The target is a carrier domain-containing protein from Mycobacterium sp. shizuoka-1.

Target sequence: MGTVDEKMNAAIRSALRLDSSVDLTTLEYHESPGWDSVGHMALVAALELEFDCMLDTDEILEMNSYARITSIMAGHV

Starting nanobody, numbered sequentially along the chain: QVQLVEYGGGSVQAGGYLRLSCVASGSTSSILGYGWYRQAPGKERELVASIVLGGATLYADSVKGRFTISRDNAKNTVYLQMNSLKPEDTAVYYCAAVALLGSIQKYWGQGTQVTVSS

Predicted starting complex, target first:
């Protein structure tokens, strides 16, 4: 089974349509290509499916950077 | 509410193929993504493949290159094409959907058995 970070990063790249050249650690909501409101909902769905979990409303709203995604998802693994 | 029904399970020899389908009904316009999961006896349920809003897909490493997830929006149906099947693929396969209905909700089908004999 892949590492938590590997699964999380794959979900982020897939949902936001980011190729391997993008440094994920720099991602920010509404600043990074593809991370608008539609991309955000795709990301939430991808993470919930990958980790077989449910994110609550506060977590979804706070999930606005790579560091925040990492911190939030650590509570669900 | 969303209802999901899986079809297409069965028994096949190793090296064979099957195509599963999952038909969604109810509040289908609220669906943000689908996943196919599987669970073999004595093992944890695992994500096999997913497809989300915009068509982006993900696969478990164990099935990459052999399985393909796809969606027909007009039919509210998601498919899992399973090629080059192995005995290790034997499991109950479940369809799941993530939807926004006031809050984020997850829905599950009943599961369909796939058996791959060597």
């Amino acid at each position: 089974m892949g590492t938590v970070d590997e699964k999380m990063n794959a979900a982020i790249r897939s949902a936001l349509r980011l190729d391997s050249s993008v440094d994920l650690t720099t991602l920010e909501y509404h600043e990074s290509p593809g991370w608008d409101s539609v991309g955000h909902m795709a990301l939430v769905a991808a993470l919930e499916l990958e980790f077989d979990c449910m994110l609550d409303t506060d977590e979804i709203l706070e999930m606005n950077s790579y560091a925040r995604i990492t911190s939030i998802m650590a509570g669900h693994v | 509410q969303v209802q999901l029904v899986e079809y297409g399970g069965g028994s096949v020899q190793a090296g064979g193929y099957l195509r599963l389908s999952c038909v969604a009904s109810g509040s289908t316009s609220s669906i943000l993504g689908y996943g196919w999961y599987r669970q073999a006896p004595g093992k944890e349920r695992e994500l096999v493949a997913s497809i989300v809003l915009g068509g982006a897909t993900l696969y478990a490493d164990s099935v990459k290159g052999r399985f393909t997830i796809s969606r027909d929006n007009a039919k509210n149906t998601v498919y899992l094409q399973m090629n080059s099947l192995k005995p290790e693929d034997t499991a109950v396969y479940y369809c799941a959907a993530v939807a926004l209905l006031g809050s984020i909700q997850k829905y599950w089908g009943q599961g369909t058995q796939v058996t791959v004999s060597s």

All structures and binding effects described here are computed, not measured.

What happens when the nanobody takes two mutations together, G to D at position 55 in CDR2 and I to R at position 104 in CDR3? G55 only grazes the target's R17, while I104 rests against the target's V44 and I60. Computed binding goes up, and this variant becomes the parent sequence.

R104 keeps both hydrophobic contacts and adds a salt bridge to the target's E48, whereas D55 finds no steady partner. Arginine plausibly suits a greasy patch with an acid beside it, though neither mutation is tested alone and nearby contacts also shift.

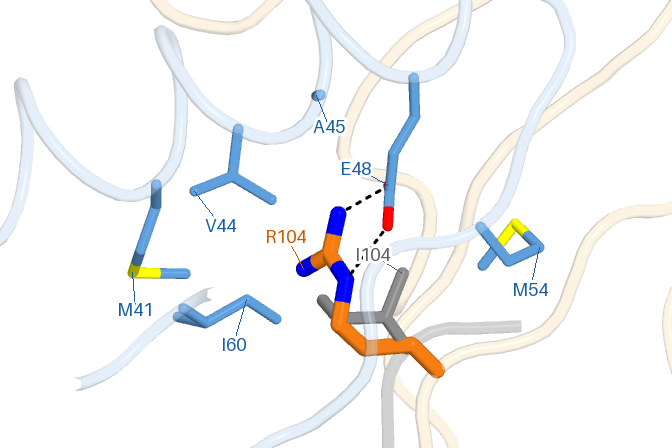
I to R at position 104 near the target's V44, E48 and I60, with the old side chain gray, the new one orange and target residues blue. In every panel, a dashed line is a polar contact in that particular model; the text counts only contacts that most of the models share.

How does Y compare with A at position 56? This CDR2 alanine brushes the target's S14 and A15. The mutation is predicted to destabilize the complex greatly. Tyrosine packs against both residues and reaches the target's R17, but the binder's L53 loses the target's A42. Accommodating the ring may push the loop out of place.

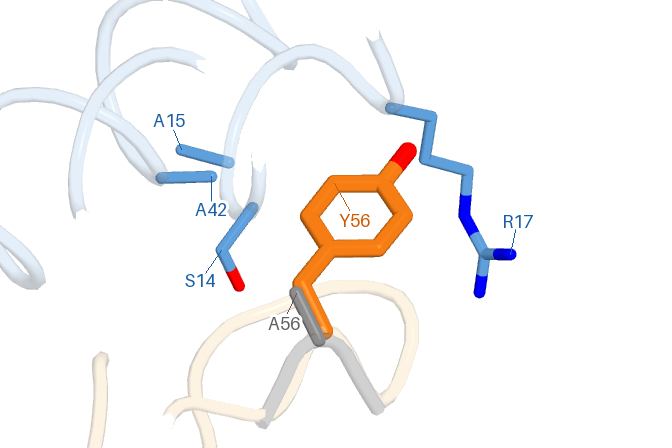
A to Y at position 56, with the target's S14, A15, R17 and A42.

What does K to L at position 106 do? In the parent sequence, this CDR3 lysine forms a salt bridge with the target's D52 and lies against the target's M54. Computed binding goes down. Leucine preserves the methionine contact but cannot pair with an aspartate, so the missing charge is the likely cost.

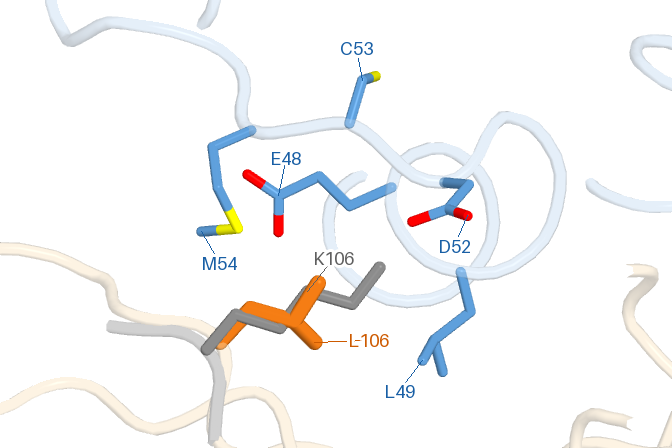
K to L at position 106, beside the target's D52 and M54.

What about A to E at position 56? The alanine makes only light contact with the target's S14 and A15. The variant is predicted to destabilize the complex. Glutamate packs against S14 and R17 on the target and forms a salt bridge with the latter. However, the binder's V52 and L53 both lose the target's A42, and its L58 loses the target's A11. The new charge pair apparently fails to repay the disturbed packing.

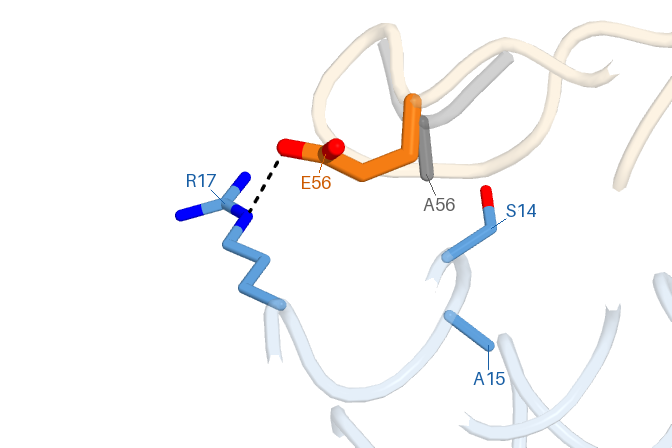
A to E at position 56, facing the target's S14, A15 and R17.

How does CDR2 respond to two serines, V to S at position 52 and G to S at position 54? V52 covers the target's helical alanines A42, A45 and A46, and the backbone of G54 hydrogen bonds to the target's R17. Computed binding goes down sharply.

S54 keeps that bond and adds another to R17, but S52 has no stable contact. The binder's L53 also lets go of the target's M41 and A42, and T57 loses its backbone bond to the target's S14. Uncovering the alanine patch is a likely cause, although the two mutations cannot be separated.

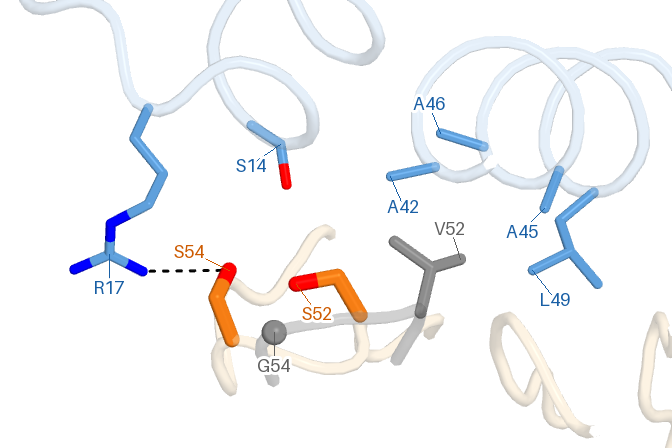
V to S at position 52 and G to S at position 54, with the target's R17, A42, A45 and A46.

What follows from G to N at position 54? With no side chain, the glycine holds the target's R17 through its backbone alone. This mutation is predicted to stabilize the complex, and it joins the parent sequence. Asparagine retains the R17 bond and adds a hydrogen bond to the backbone of the target's A15, while the binder's V98 regains contact with the target's A45. A short amide seems well matched to the exposed backbone near the end of a helix.

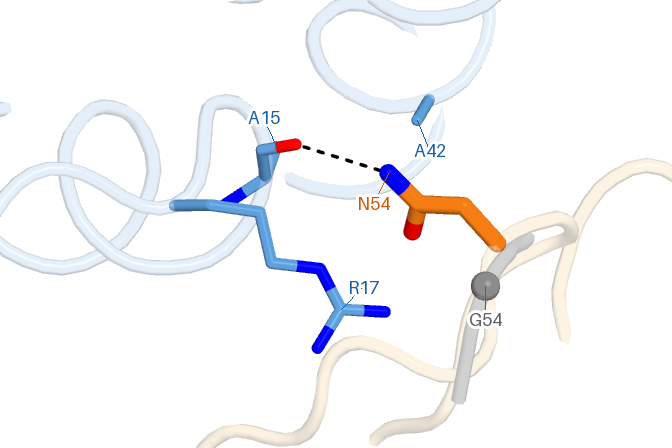
G to N at position 54, near the target's A15 and R17.

What if N to L at position 54 is combined with A to P at position 56? N54 makes hydrogen bonds to the target's A15 and R17, and A56 sits against the target's S14. Computed binding goes down.

L54 keeps the backbone bond to R17 and reaches the target's V38, but the A15 bond is gone. P56 presses on the target's S14, A15 and R17. Either the lost bond or proline's rigid ring could be responsible. Like tyrosine and glutamate, proline adds bulk at position 56 without a predicted benefit.

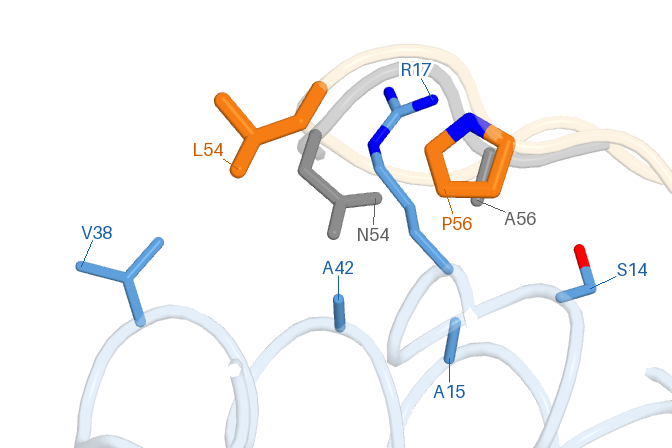
N to L at position 54 and A to P at position 56, with the target's S14, A15, R17 and V38.

What is the effect of S to G at position 50? This serine, at the base of CDR2, packs against the target's L49. Computed binding goes up, and the glycine is carried into the parent sequence.

G50 itself hardly reaches L49, but the interface rearranges. The binder's N54 now meets the target's A42, L58 trades the target's A10 and S14 for A46, and R104 hydrogen bonds to the backbone of the target's L55. The binder's V98 loses its hold on L49. Removing the side chain may let the two surfaces settle into a better fit.

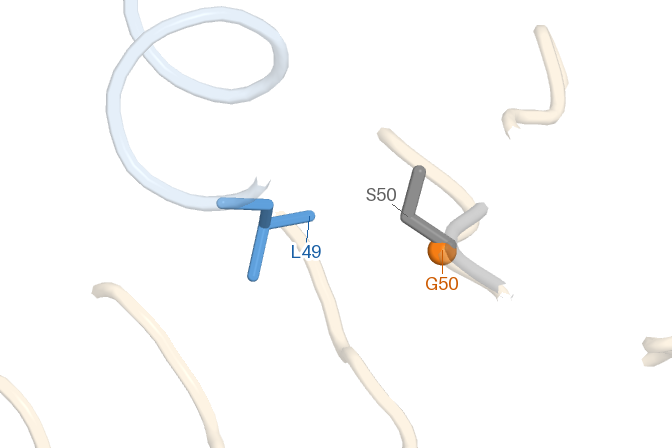
S to G at position 50, opposite the target's L49.

Does Y to L at position 34 matter? This CDR1 tyrosine has only a glancing contact with the target's L49. Computed binding is essentially unchanged, so the parent keeps tyrosine. Leucine is just as remote, which probably explains the indifference, although the binder's R104 loses its contacts with the target's M54 and L55.

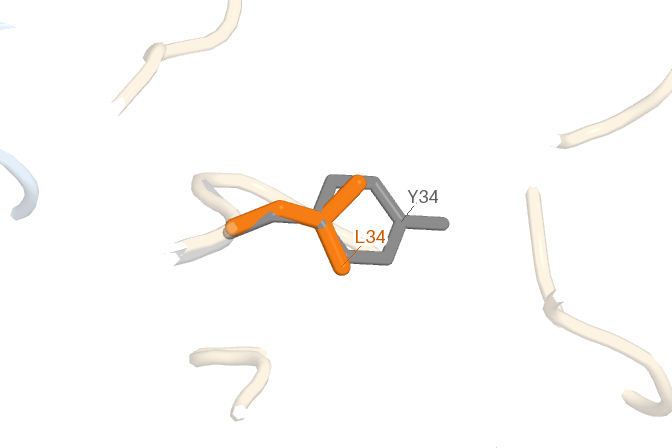
Y to L at position 34, with no target residue close enough to be drawn.

How does the pairing of T to L at position 57 and R to Y at position 104 fare? The backbone of T57 bonds to the target's S14. R104 pairs with the target's E48, packs against its M54 and I60, and bonds to its L55 backbone. Together the mutations are predicted to destabilize the complex.

L57 keeps the backbone bond. Y104 rests on the target's V44 and I60, much as the original isoleucine does, and makes neither polar interaction. That points toward position 104, though no variant isolates either change.

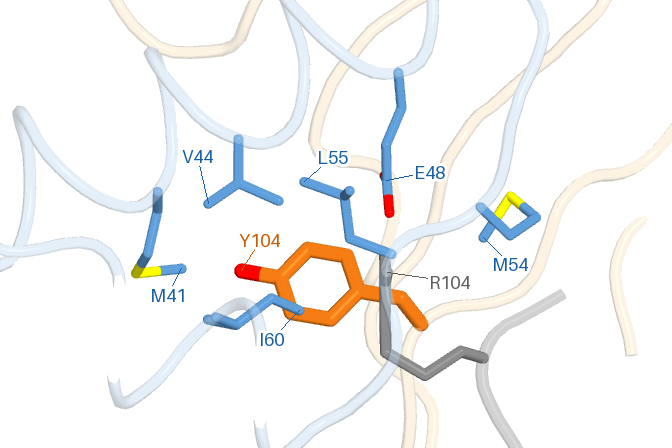
R to Y at position 104, among the target's V44, E48, M54, L55 and I60.

What comes of V to T at position 52? The valine spans the target's A42, A45 and A46. Computed binding stays about level, and valine remains in the parent. Threonine still covers A42 and A46, though it gives up A45. It shares valine's branched shape and retains a methyl group, which may be why it holds a patch that serine does not.

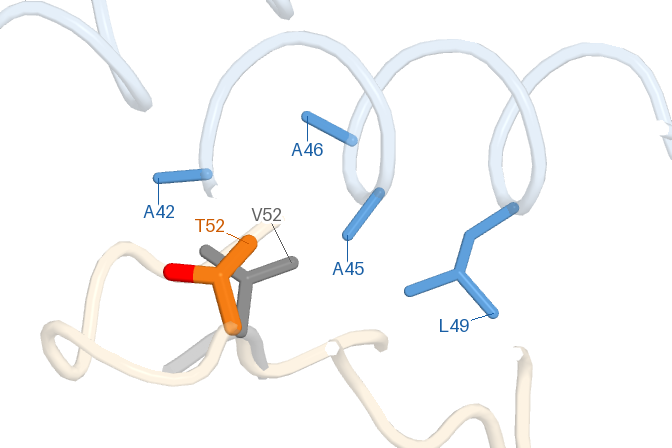
V to T at position 52, over the target's A42, A45 and A46.

How does F compare with L at position 58? This CDR2 leucine bridges the target's A11 and A46. With the mutation, computed binding goes down. Phenylalanine keeps A46 but leaves A11 for the target's L49 and E50, and the binder's R104 loses its bond to the target's L55. Leucine's shape seems better suited to touching both helices at once.

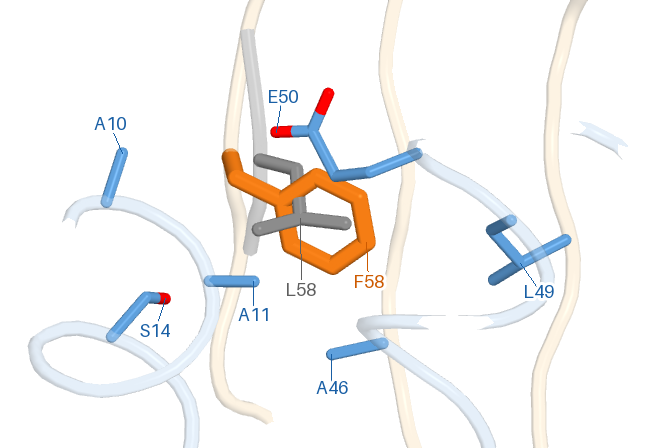
L to F at position 58, with the target's A11, A46, L49 and E50.

What does T to V at position 57 change? The threonine engages the target's S14 through a backbone hydrogen bond. The mutation is predicted to leave the complex about as stable as before, and it is not kept. Valine makes the same bond, as leucine does, suggesting that the main chain does the work here.

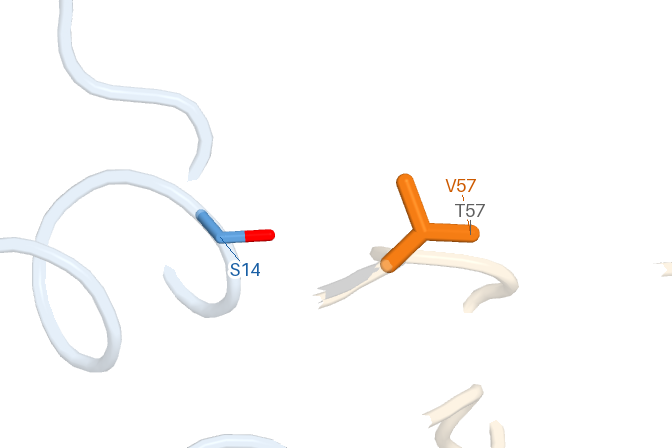
T to V at position 57, next to the target's S14.

What happens with G to N at position 35 plus L to I at position 58? G35, in CDR1, just skims the target's L49, and L58 contacts the target's A11 and A46. Computed binding goes down steeply. The model cannot place the nanobody with confidence, so there are no reliable new contacts to read. Asparagine might crowd L49, or isoleucine's branching might fit poorly, and this variant cannot tell the two apart.

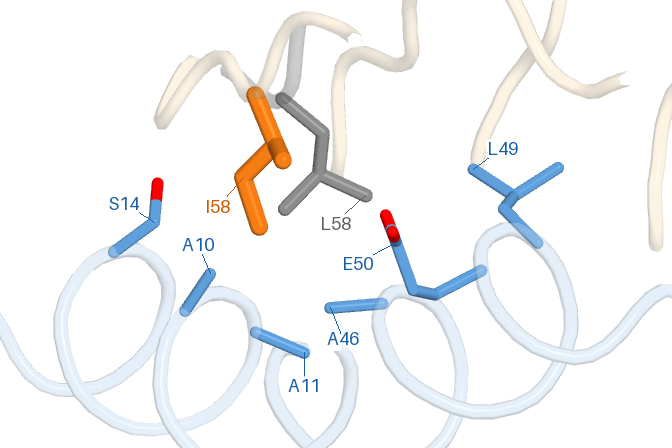
L to I at position 58, laid onto the parent's pose near the target's A11, A46 and L49.

And what of G to W at position 35, on its own? The glycine lies at the very edge of contact with the target's L49. This mutation is predicted to destabilize the complex severely, again leaving no trustworthy binding arrangement. Both variants that add a side chain here share that result, so glycine may be leaving room that the target's helix needs.

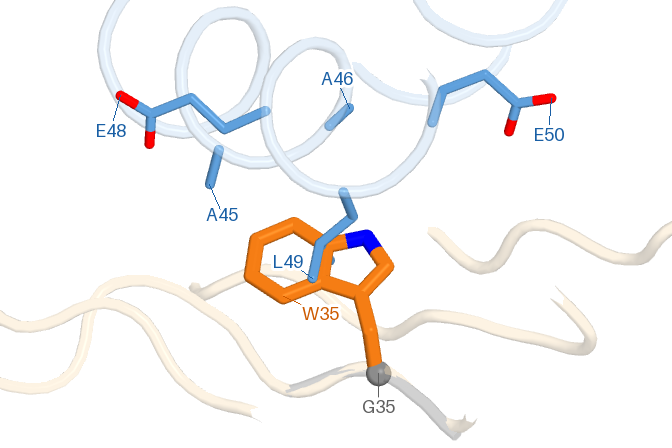
G to W at position 35, laid onto the parent's pose near the target's A45, E48 and L49.

How does R to K at position 104 turn out? The arginine touches four target residues: E48, M54, L55 and I60. Computed binding holds roughly steady, and the parent retains arginine. Lysine preserves the E48 salt bridge and the packing on M54 and I60, but not the L55 hydrogen bond. That bond appears dispensable as long as a long, positively charged side chain remains.

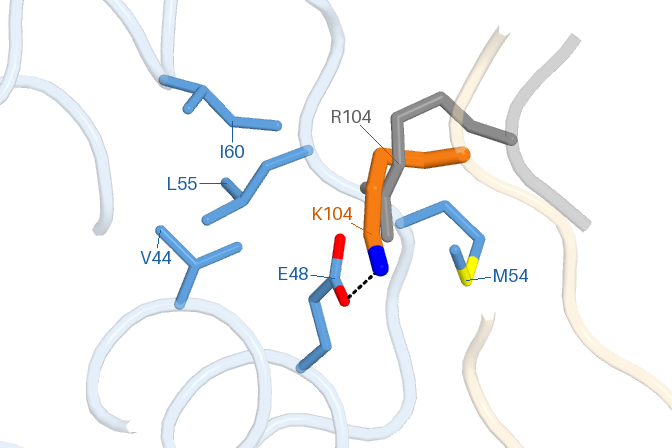
R to K at position 104, with the target's E48, M54, L55 and I60.

Does Y to F at position 34 make a difference? The tyrosine scarcely meets the target's L49. Predicted stability is much the same, so the parent sequence stands. Phenylalanine is equally peripheral, and together with the leucine result it suggests that neither the hydroxyl nor the ring contributes much.

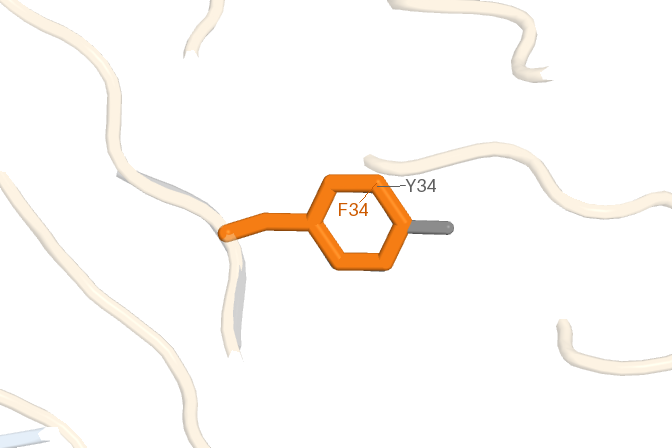
Y to F at position 34, with no target residue near enough to show.

The best design overall carries four mutations: S to G at position 50, G to N at position 54, G to D at position 55 and I to R at position 104. Its computed binding is far above that of the starting nanobody, and its interface is modelled with confidence.

Final sequence: QVQLVEYGGGSVQAGGYLRLSCVASGSTSSILGYGWYRQAPGKERELVAGIVLNDATLYADSVKGRFTISRDNAKNTVYLQMNSLKPEDTAVYYCAAVALLGSRQKYWGQGTQVTVSS

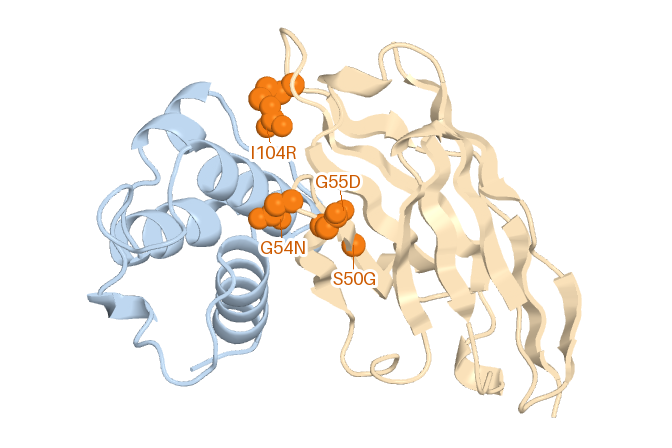
The final complex, with the target pale blue, the binder pale orange and the side chains that differ from the start as orange spheres.

For this target, the predictions favor hydrophobic cover of the helix running from M41 to L49, with positive charge alongside it. Binder position 52 suits a small branched residue, V or T, over the target's alanines, and position 58 suits leucine between the target's A11 and A46. Position 104 favors R or K against the target's E48, and position 106 favors lysine against its D52. At position 54, asparagine supplies a hydrogen bond to the target's A15 backbone.

The binder's framework residues Y37, R45, L47 and W108 engage the target's L49, E50 and D52, while L53, V98 and L100 add hydrophobic packing, though none of these is varied. Positions 34 and 57 look tolerant, and the contribution of D55 is unresolved.

The predictions also favor leaving space, with glycine at binder positions 35 and 50 and alanine at 56. They argue against bulk at 35 or 56, phenylalanine at 58 and loss of the charge at 106, and more tentatively against serine at 52 or tyrosine at 104. An added contact, even a salt bridge, can come with lower computed binding when the packing around it suffers.